Mutating a minibinder against a carboxymuconolactone decarboxylase family protein

Our target was a carboxymuconolactone decarboxylase family protein from unclassified Methanomassiliicoccales, possibly a single domain of it: MGEERDGEKAKEVEERLRRIEEAYGIVPFISRMISEEEDLFIGHSDFSRSLMLEPRHLDLKTLELAAIAAGSALGAEYCLDIHLRQASKHGASDGEIFEAIMAGSYMAMANGQARALRRFKDFRDSKK

The site comprised a largely hydrophobic loop and nearby helices bearing aromatic and charged side chains. Facing it was this 77-residue minibinder: GRFSGIDLRRYTLDEVADIARRAAREGTEAEAERLLMQFESLILLSIEKYGPEDLKQAYRDATDAFFAARRARRAAQ

The predicted pose of the binder on its target:
Amino acid sequence: MGEERDGEKAKEVEERLRRIEEAYGIVPFISRMISEEEDLFIGHSDFSRSLMLEPRHLDLKTLELAAIAAGSALGAEYCLDIHLRQASKHGASDGEIFEAIMAGSYMAMANGQARALRRFKDFRDSKK
Amino acid sequence: GRFSGIDLRRYTLDEVADIARRAAREGTEAEAERLLMQFESLILLSIEKYGPEDLKQAYRDATDAFFAARRARRAAQ
């Protein structure tokens, strides 16, 4: 009974990894790491597919540009490569990708400025 | 270790596949992980060097070896 359930989960995980490979051309390393927790991976891959491969409102180009902007703000080099490829695949121009990178980087800069300037205001106010 | 200083961007794609395979089998887990993630990045950015299918297969083989070794280490603990 446990071994038969494990076999069903393993086959389901393999099918999901195959579909990921079809979508991205490879199975990303992080997907393989997550898949070692079969139940978590099944839920995780359902969410990822619905969000990144089957969006209901954004087209795939726009969604990938948003992911690039977020990755740029976070400094997530690993995630950026797959989204650069996917954005290009879905018709994003080099200029559009550059602007997404710059927009995300701008938000990271603005966040740093806002945080530091708030501490500076508090410091100045404490001298009064 | 012997794989810690390696930068796959300095090698041909045939050499990349061989280095990644050996790191997956013989390197520390951290060394192998770093090189396999670099290999993934090279594939995602590569267009035409050896045909995408040959490079993808080398990546799959190396990652299969890595995760097989990882499972064996976890089962032994």

The binder's helix 2 lay against target I26, P28 and F29 and reached across to Y78, D81, I82 and R85. Its helix 4 also touched target I26 and F29, along with the charged E21, R32 and E36. All structures and binding effects here were predicted by computer, with none measured in a laboratory. Each mutant was made from, and compared with, the best design up to that point, which I'll call the working design.

1. We begin with L44F, in helix 2, where the leucine rested against target I26, D81, I82 and R85. Here's the takeaway: predicted binding improved, and L44F entered the working design. The phenylalanine kept those contacts and a backbone hydrogen bond to R85 while also reaching target Y24, and binder Y50 gained contact with target K89. The larger ring probably filled this part of the site more fully.

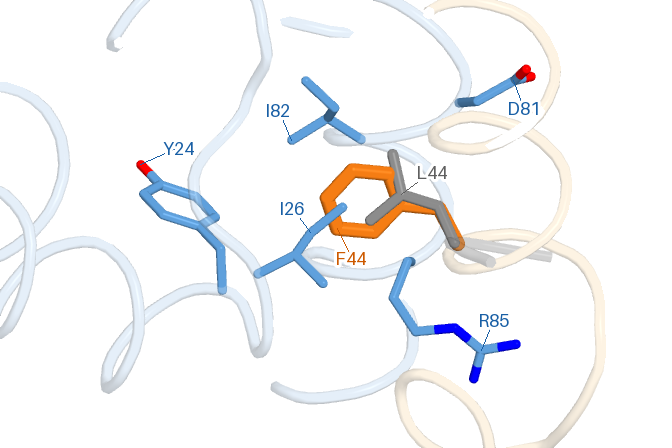
L44F is shown with the old side chain in gray, the new one in orange, and target Y24, I26, D81, I82 and R85 in blue. In every panel, a dashed line is a polar contact in that particular model; the discussion ignores those that don't recur across predictions.

2. Q38L+K56V changed a helix 2 glutamine that grazed target Y78 and a helix 4 lysine that lay along target G25 and I26. The effect on predicted binding was detrimental, and the pair was dropped. L38 settled against Y78, but V56 no longer reached G25, and binder Y50 lost contacts with target Q86 and K89. Those losses may have outweighed the gain, though neither mutation can be singled out.

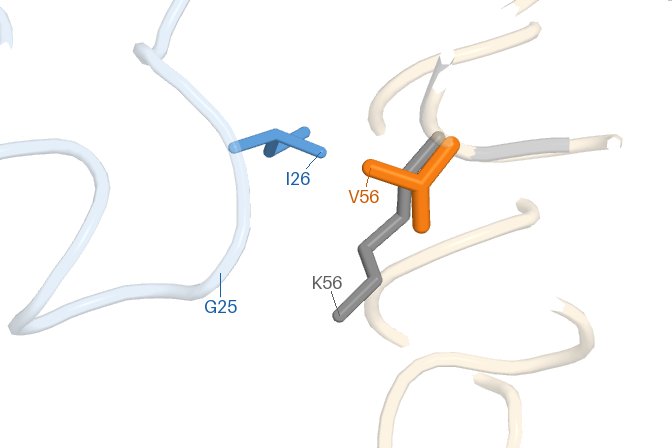
K56V is shown beside target G25 and I26.

3. I47T altered a helix 3 isoleucine that had a backbone hydrogen bond with target R85. For this mutant, predicted affinity rose relative to the working design, so T47 was carried forward. The threonine only brushed R85, while binder Q38 came to rest on target Y78. These small shifts did not clearly explain the gain.

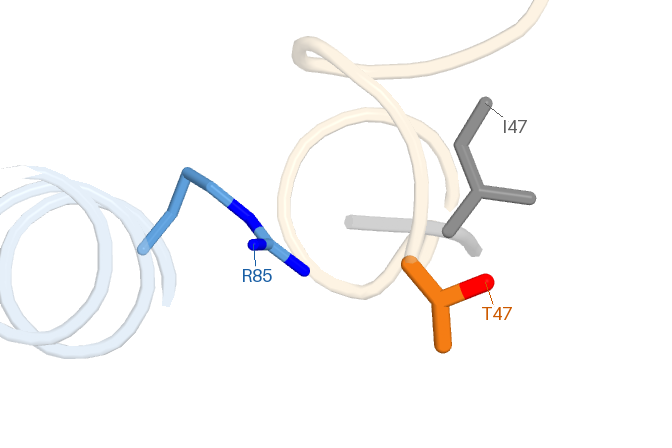
I47T is shown beside target R85.

4. E33L+S46G replaced a helix 2 glutamate touching target F29 and a loop serine with a backbone hydrogen bond to target R85. The modelled complex bound less tightly than that of the working design, and both mutations were discarded. L33 still touched F29, but G46 had no lasting target contact, and binder M37, S41 and F44 lost their packing against target F29, Y78 and Y24, respectively. Helix 2 may have become less well seated.

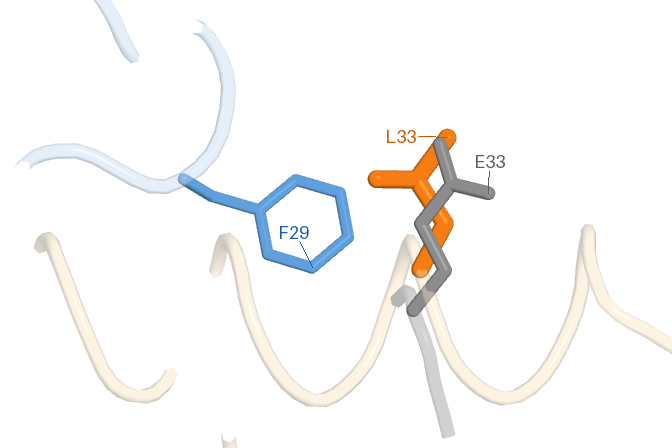
E33L is shown with target F29.

5. F44Y+D64A added a hydroxyl to the ring lying against target Y24, I26, D81, I82 and R85, and removed a helix 4 aspartate salt-bridged to target R32. Taken as a whole, this mutant was predicted to bind about as tightly as the working design, which stayed unchanged. Y44 lost packing with Y24 and R85, and A64 hardly reached R32. Either both changes were tolerated or their effects cancelled.

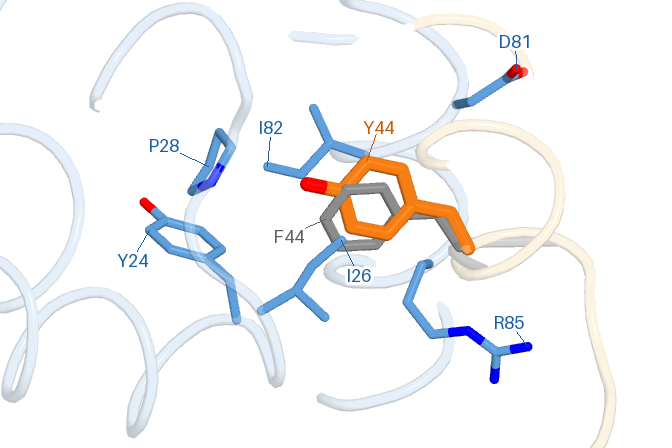
F44Y is shown among target Y24, I26, P28, D81, I82 and R85.

6. Now consider E40R, in helix 2. The glutamate sat against target I26 and P28 and hydrogen-bonded to the backbone of F29. The takeaway was that predicted binding deteriorated sharply, so E40 stayed. The mutant could not be placed reliably on the target. A backbone NH needs a hydrogen-bond acceptor, and arginine, a bulkier donor, probably suited neither the chemistry nor the space.

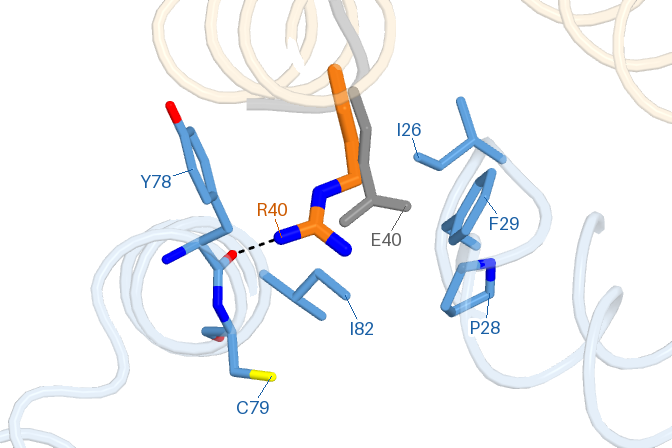
E40R is shown with target I26, P28, F29, Y78, C79 and I82.

7. K56Y+F66V changed two helix 4 residues, the lysine along target G25 and I26 and a phenylalanine against target F29. The computed effect on binding was strongly detrimental, and neither was kept. Y56 retained the lysine's contacts and added a hydrogen bond to target R85, but V66 lost touch with the target, and binder F44 lost its backbone bond to R85. Uncovering F29 may have been costly, as may accommodating the bulky tyrosine.

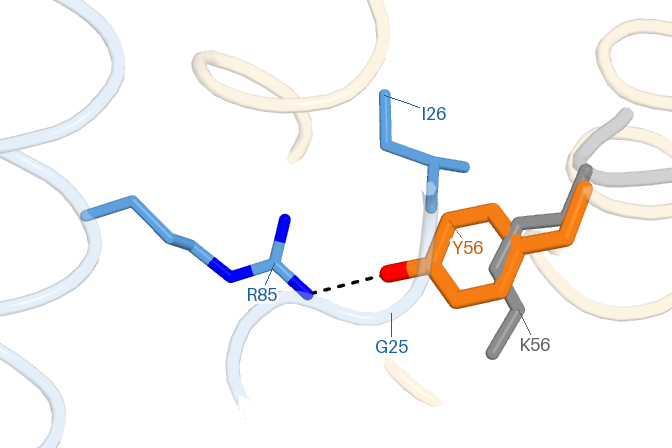
K56Y is shown with target G25, I26 and R85.

8. E40K+R60Y replaced the glutamate bonded to the target's F29 backbone and a helix 4 arginine salt-bridged to target E21. For this mutant, predicted affinity fell steeply, and the working design stood. No trustworthy binding arrangement emerged. Lysine, like arginine, cannot accept a hydrogen bond with its charged side chain, which offered a plausible reason, although R60Y could have contributed.

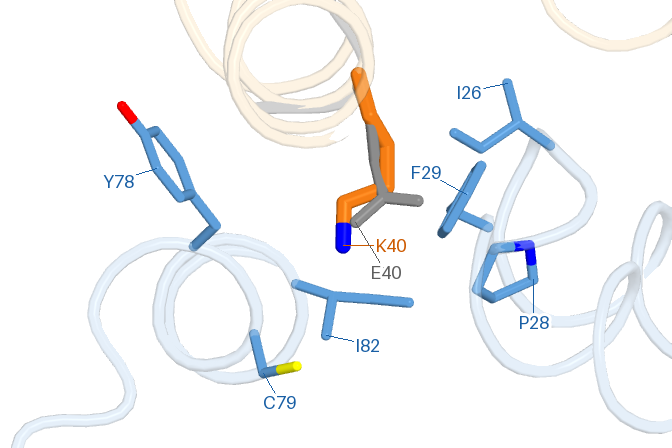
E40K is shown among target I26, P28, F29, Y78, C79 and I82.

9. In Y50L+T63D, the helix 3 tyrosine had touched target Y24, G25, R85 and K89 and hydrogen-bonded to Q86 and K89, while the helix 4 threonine had skimmed target F29 and R32. The modelled complex bound far less tightly, and the pair was rejected. L50 kept only R85. D63 formed a salt bridge with R32, but binder Y59 lost its hydrogen bonds to the target backbone at V27 and F29. Either set of losses could have mattered.

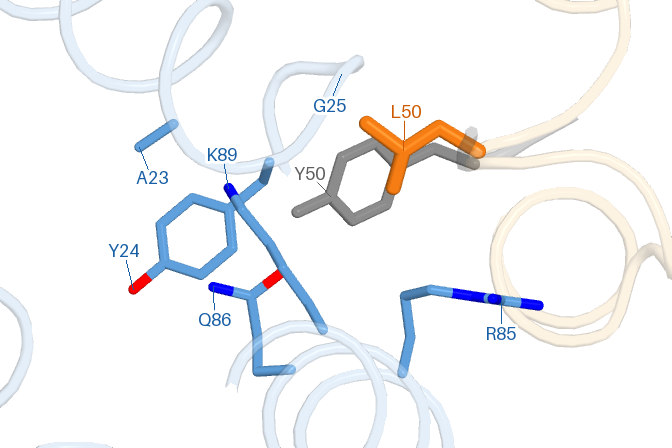
Y50L is shown with target A23, Y24, G25, R85, Q86 and K89.

10. R60K exchanged the helix 4 arginine paired with target E21 for another positive residue. Taken alone, it was predicted to bind about as tightly as the working design, and R60 remained. The lysine made no persistent target contact, suggesting that this salt bridge contributed little, as is common for charge pairs exposed to water.

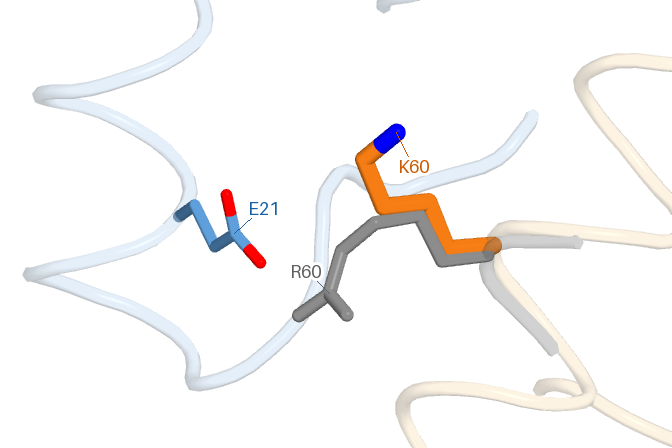
R60K is shown beside target E21.

11. E40I put a hydrophobic side chain where glutamate had touched target I26 and P28 and bonded to the F29 backbone. Here the takeaway was a severe deterioration in predicted binding, and the mutation was set aside. There was no dependable bound structure to inspect. Isoleucine's side chain cannot hydrogen-bond, and its branching close to the backbone may also have fitted poorly.

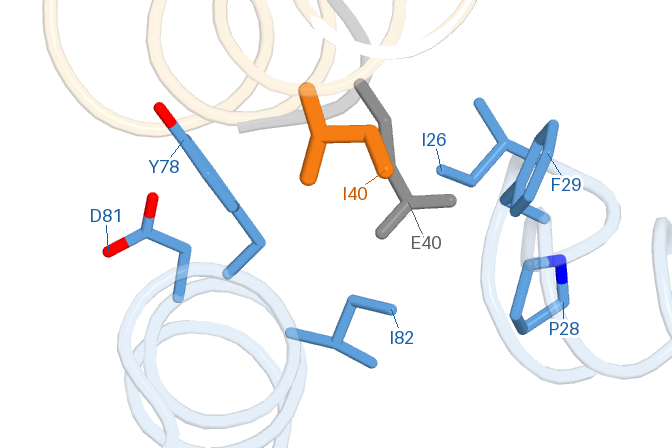
E40I is shown with target I26, P28, F29, Y78, D81 and I82.

12. E40V placed a smaller hydrophobic residue at that same binder position, facing target I26, P28 and F29. Its effect on predicted binding was highly detrimental, so glutamate was retained. Again, the binder's placement was uncertain. Excess bulk alone seemed an unlikely cause, since valine is small, but it shares isoleucine's branching and lack of a polar tip.

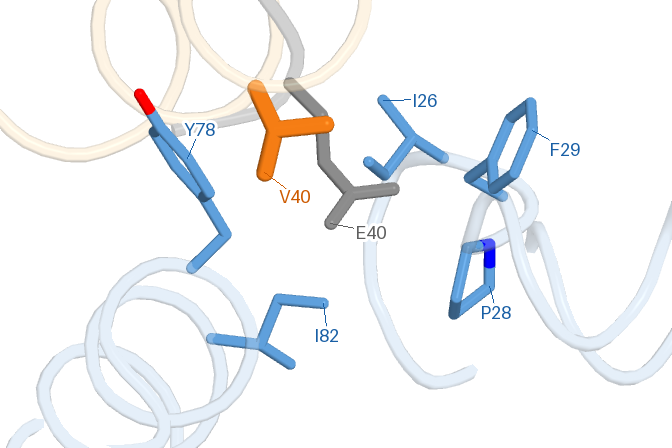
E40V is shown among target I26, P28, F29, Y78 and I82.

13. T63D then appeared by itself, replacing the threonine that lightly touched target F29 and R32. Predicted affinity fell far below that of the working design, which kept T63. The aspartate again paired with R32, but binder Y59 lost its bond to the target's V27 backbone, and binder Y50 its bond to target K89. Fitting a charge here apparently disturbed more than the salt bridge repaid.

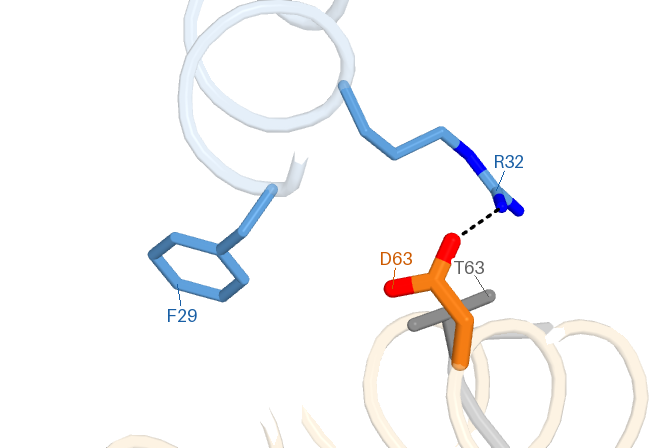
T63D is shown with target F29 and R32.

14. R21L+E40Q changed a helix 1 arginine with no stable target contact and the glutamate facing target I26, P28 and F29. The modelled complex bound more tightly, and both mutations joined the working design. L21 stayed off the interface, while Q40 preserved the packing and the bond to the F29 backbone. Glutamine offers similar reach and an acceptor oxygen without a charge, so it may have been easier to bury, although its share of the gain was not isolated.

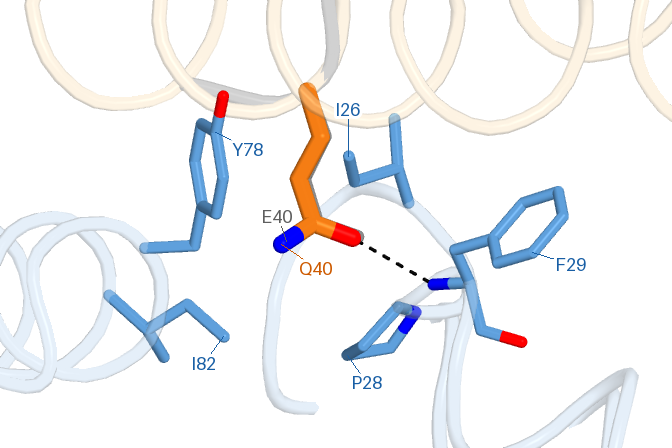
E40Q is shown with target I26, P28, F29, Y78 and I82.

15. F44L restored the original leucine in place of the ring contacting target Y24, I26, D81, I82 and R85. On its own, this reversal was predicted to bind far less tightly, and F44 stayed. Leucine lost packing against Y24 and R85, and binder K56 came away from target I26. Since tyrosine had also lost Y24 and R85 packing in a neutral double mutant, aromatic bulk probably mattered more than any particular contact.

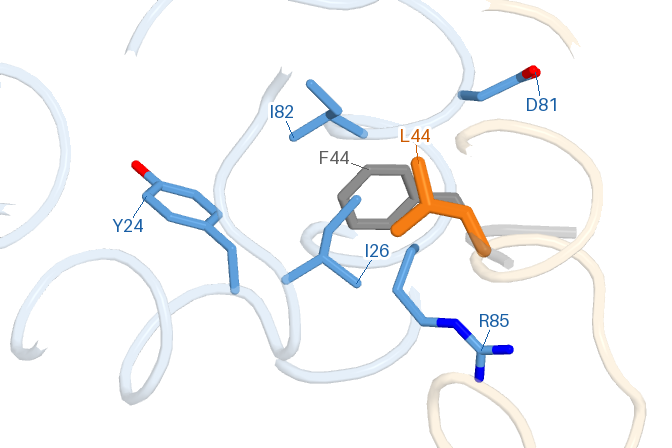
F44L is shown among target Y24, I26, D81, I82 and R85.

16. S46K+F66L replaced the loop serine with a backbone bond to target R85 and the helix 4 ring against target F29. The takeaway was that predicted binding deteriorated, so neither was adopted. K46 made no lasting contact, though binder T47 picked up a backbone bond to R85. L66 still touched F29, while binder R70 lost packing with target M33 and E36. Leucine may have covered F29 less well than a ring, but S46K could also have been responsible.

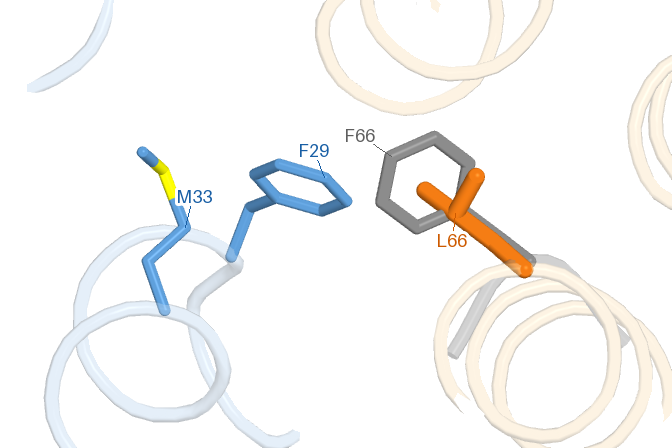
F66L is shown beside target F29 and M33.

17. P52S+F66Y changed a loop proline that made no regular target contact and that same phenylalanine against target F29. The effect on predicted binding was favorable, and both were carried forward. S52 remained off the target, Y66 kept F29, and binder R71 gained a salt bridge with target E36. Meanwhile, binder S46 lost its backbone bond and R70 its packing, so neither seemed essential. Retaining a ring while altering the loop may have helped, but the contacts left the cause unclear.

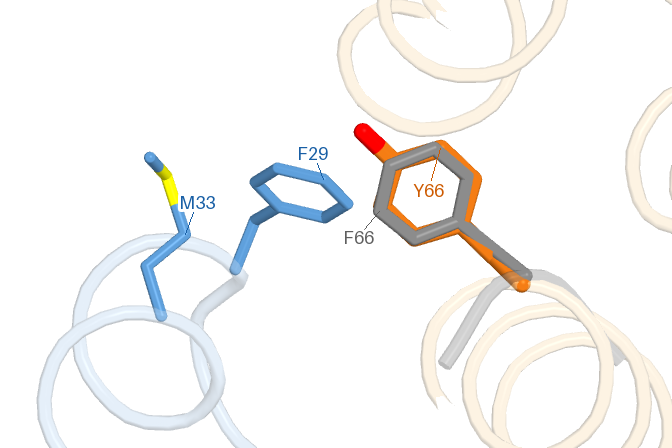
F66Y is shown with target F29 and M33.

18. Q40L+T63D replaced the glutamine bonded to the target's F29 backbone and the threonine, which now hydrogen-bonded to target R32. For this mutant, predicted affinity fell sharply, and the pair was discarded. L40 still lay against target I26 and P28 but lacked the hydrogen bond. D63 paired with R32, and binder Y59 again lost its bond to target V27. Because T63D had been so damaging alone, leucine's own cost remained uncertain.

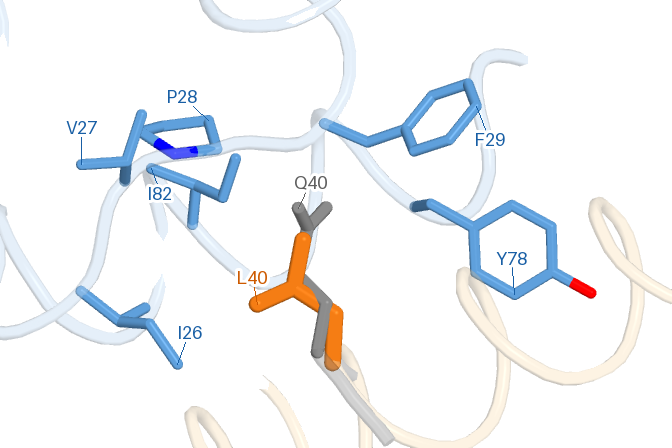
Q40L is shown among target I26, V27, P28, F29, Y78 and I82.

The best design overall was therefore mutant 17, carrying R21L+E40Q+L44F+I47T+P52S+F66Y. Its interface was modelled with confidence, and it was predicted to bind far better than the starting design. Here is its sequence: GRFSGIDLRRYTLDEVADIALRAAREGTEAEAERLLMQFQSLIFLSTEKYGSEDLKQAYRDATDAYFAARRARRAAQ

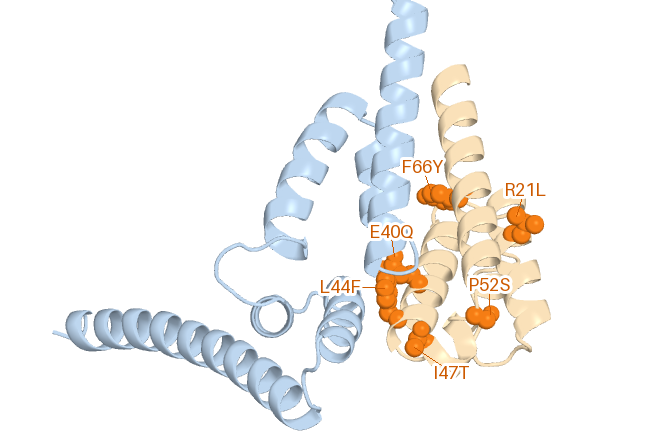
The whole final complex is shown with the target in pale blue, the binder in pale orange, and side chains that differ from the start as orange spheres.

So what did this target want from a binder? At binder position 40, the predictions favored glutamine or glutamate, able to lie against target I26 and P28 and accept a hydrogen bond from the F29 backbone. At binder position 44, they favored an aromatic ring among target Y24, I26, I82 and R85, and at position 47, threonine over isoleucine. A ring also appeared preferable at binder position 66, against target F29, although that evidence came entirely from double mutants. Around these, the favored designs kept binder Y59 bonded to the target's loop backbone and F67 against target F29 and M33, though neither was mutated.

The predictions argued against positive or beta-branched hydrophobic residues at binder position 40, leucine at 44, and aspartate at 63. Salt bridges were a poor guide, since losing the one to target E21 barely changed predicted binding, while gaining one to target R32 accompanied a large drop. Overall, the predictions favored close aromatic packing around target I26 and F29, with the hydrogen bonds to that stretch of backbone intact.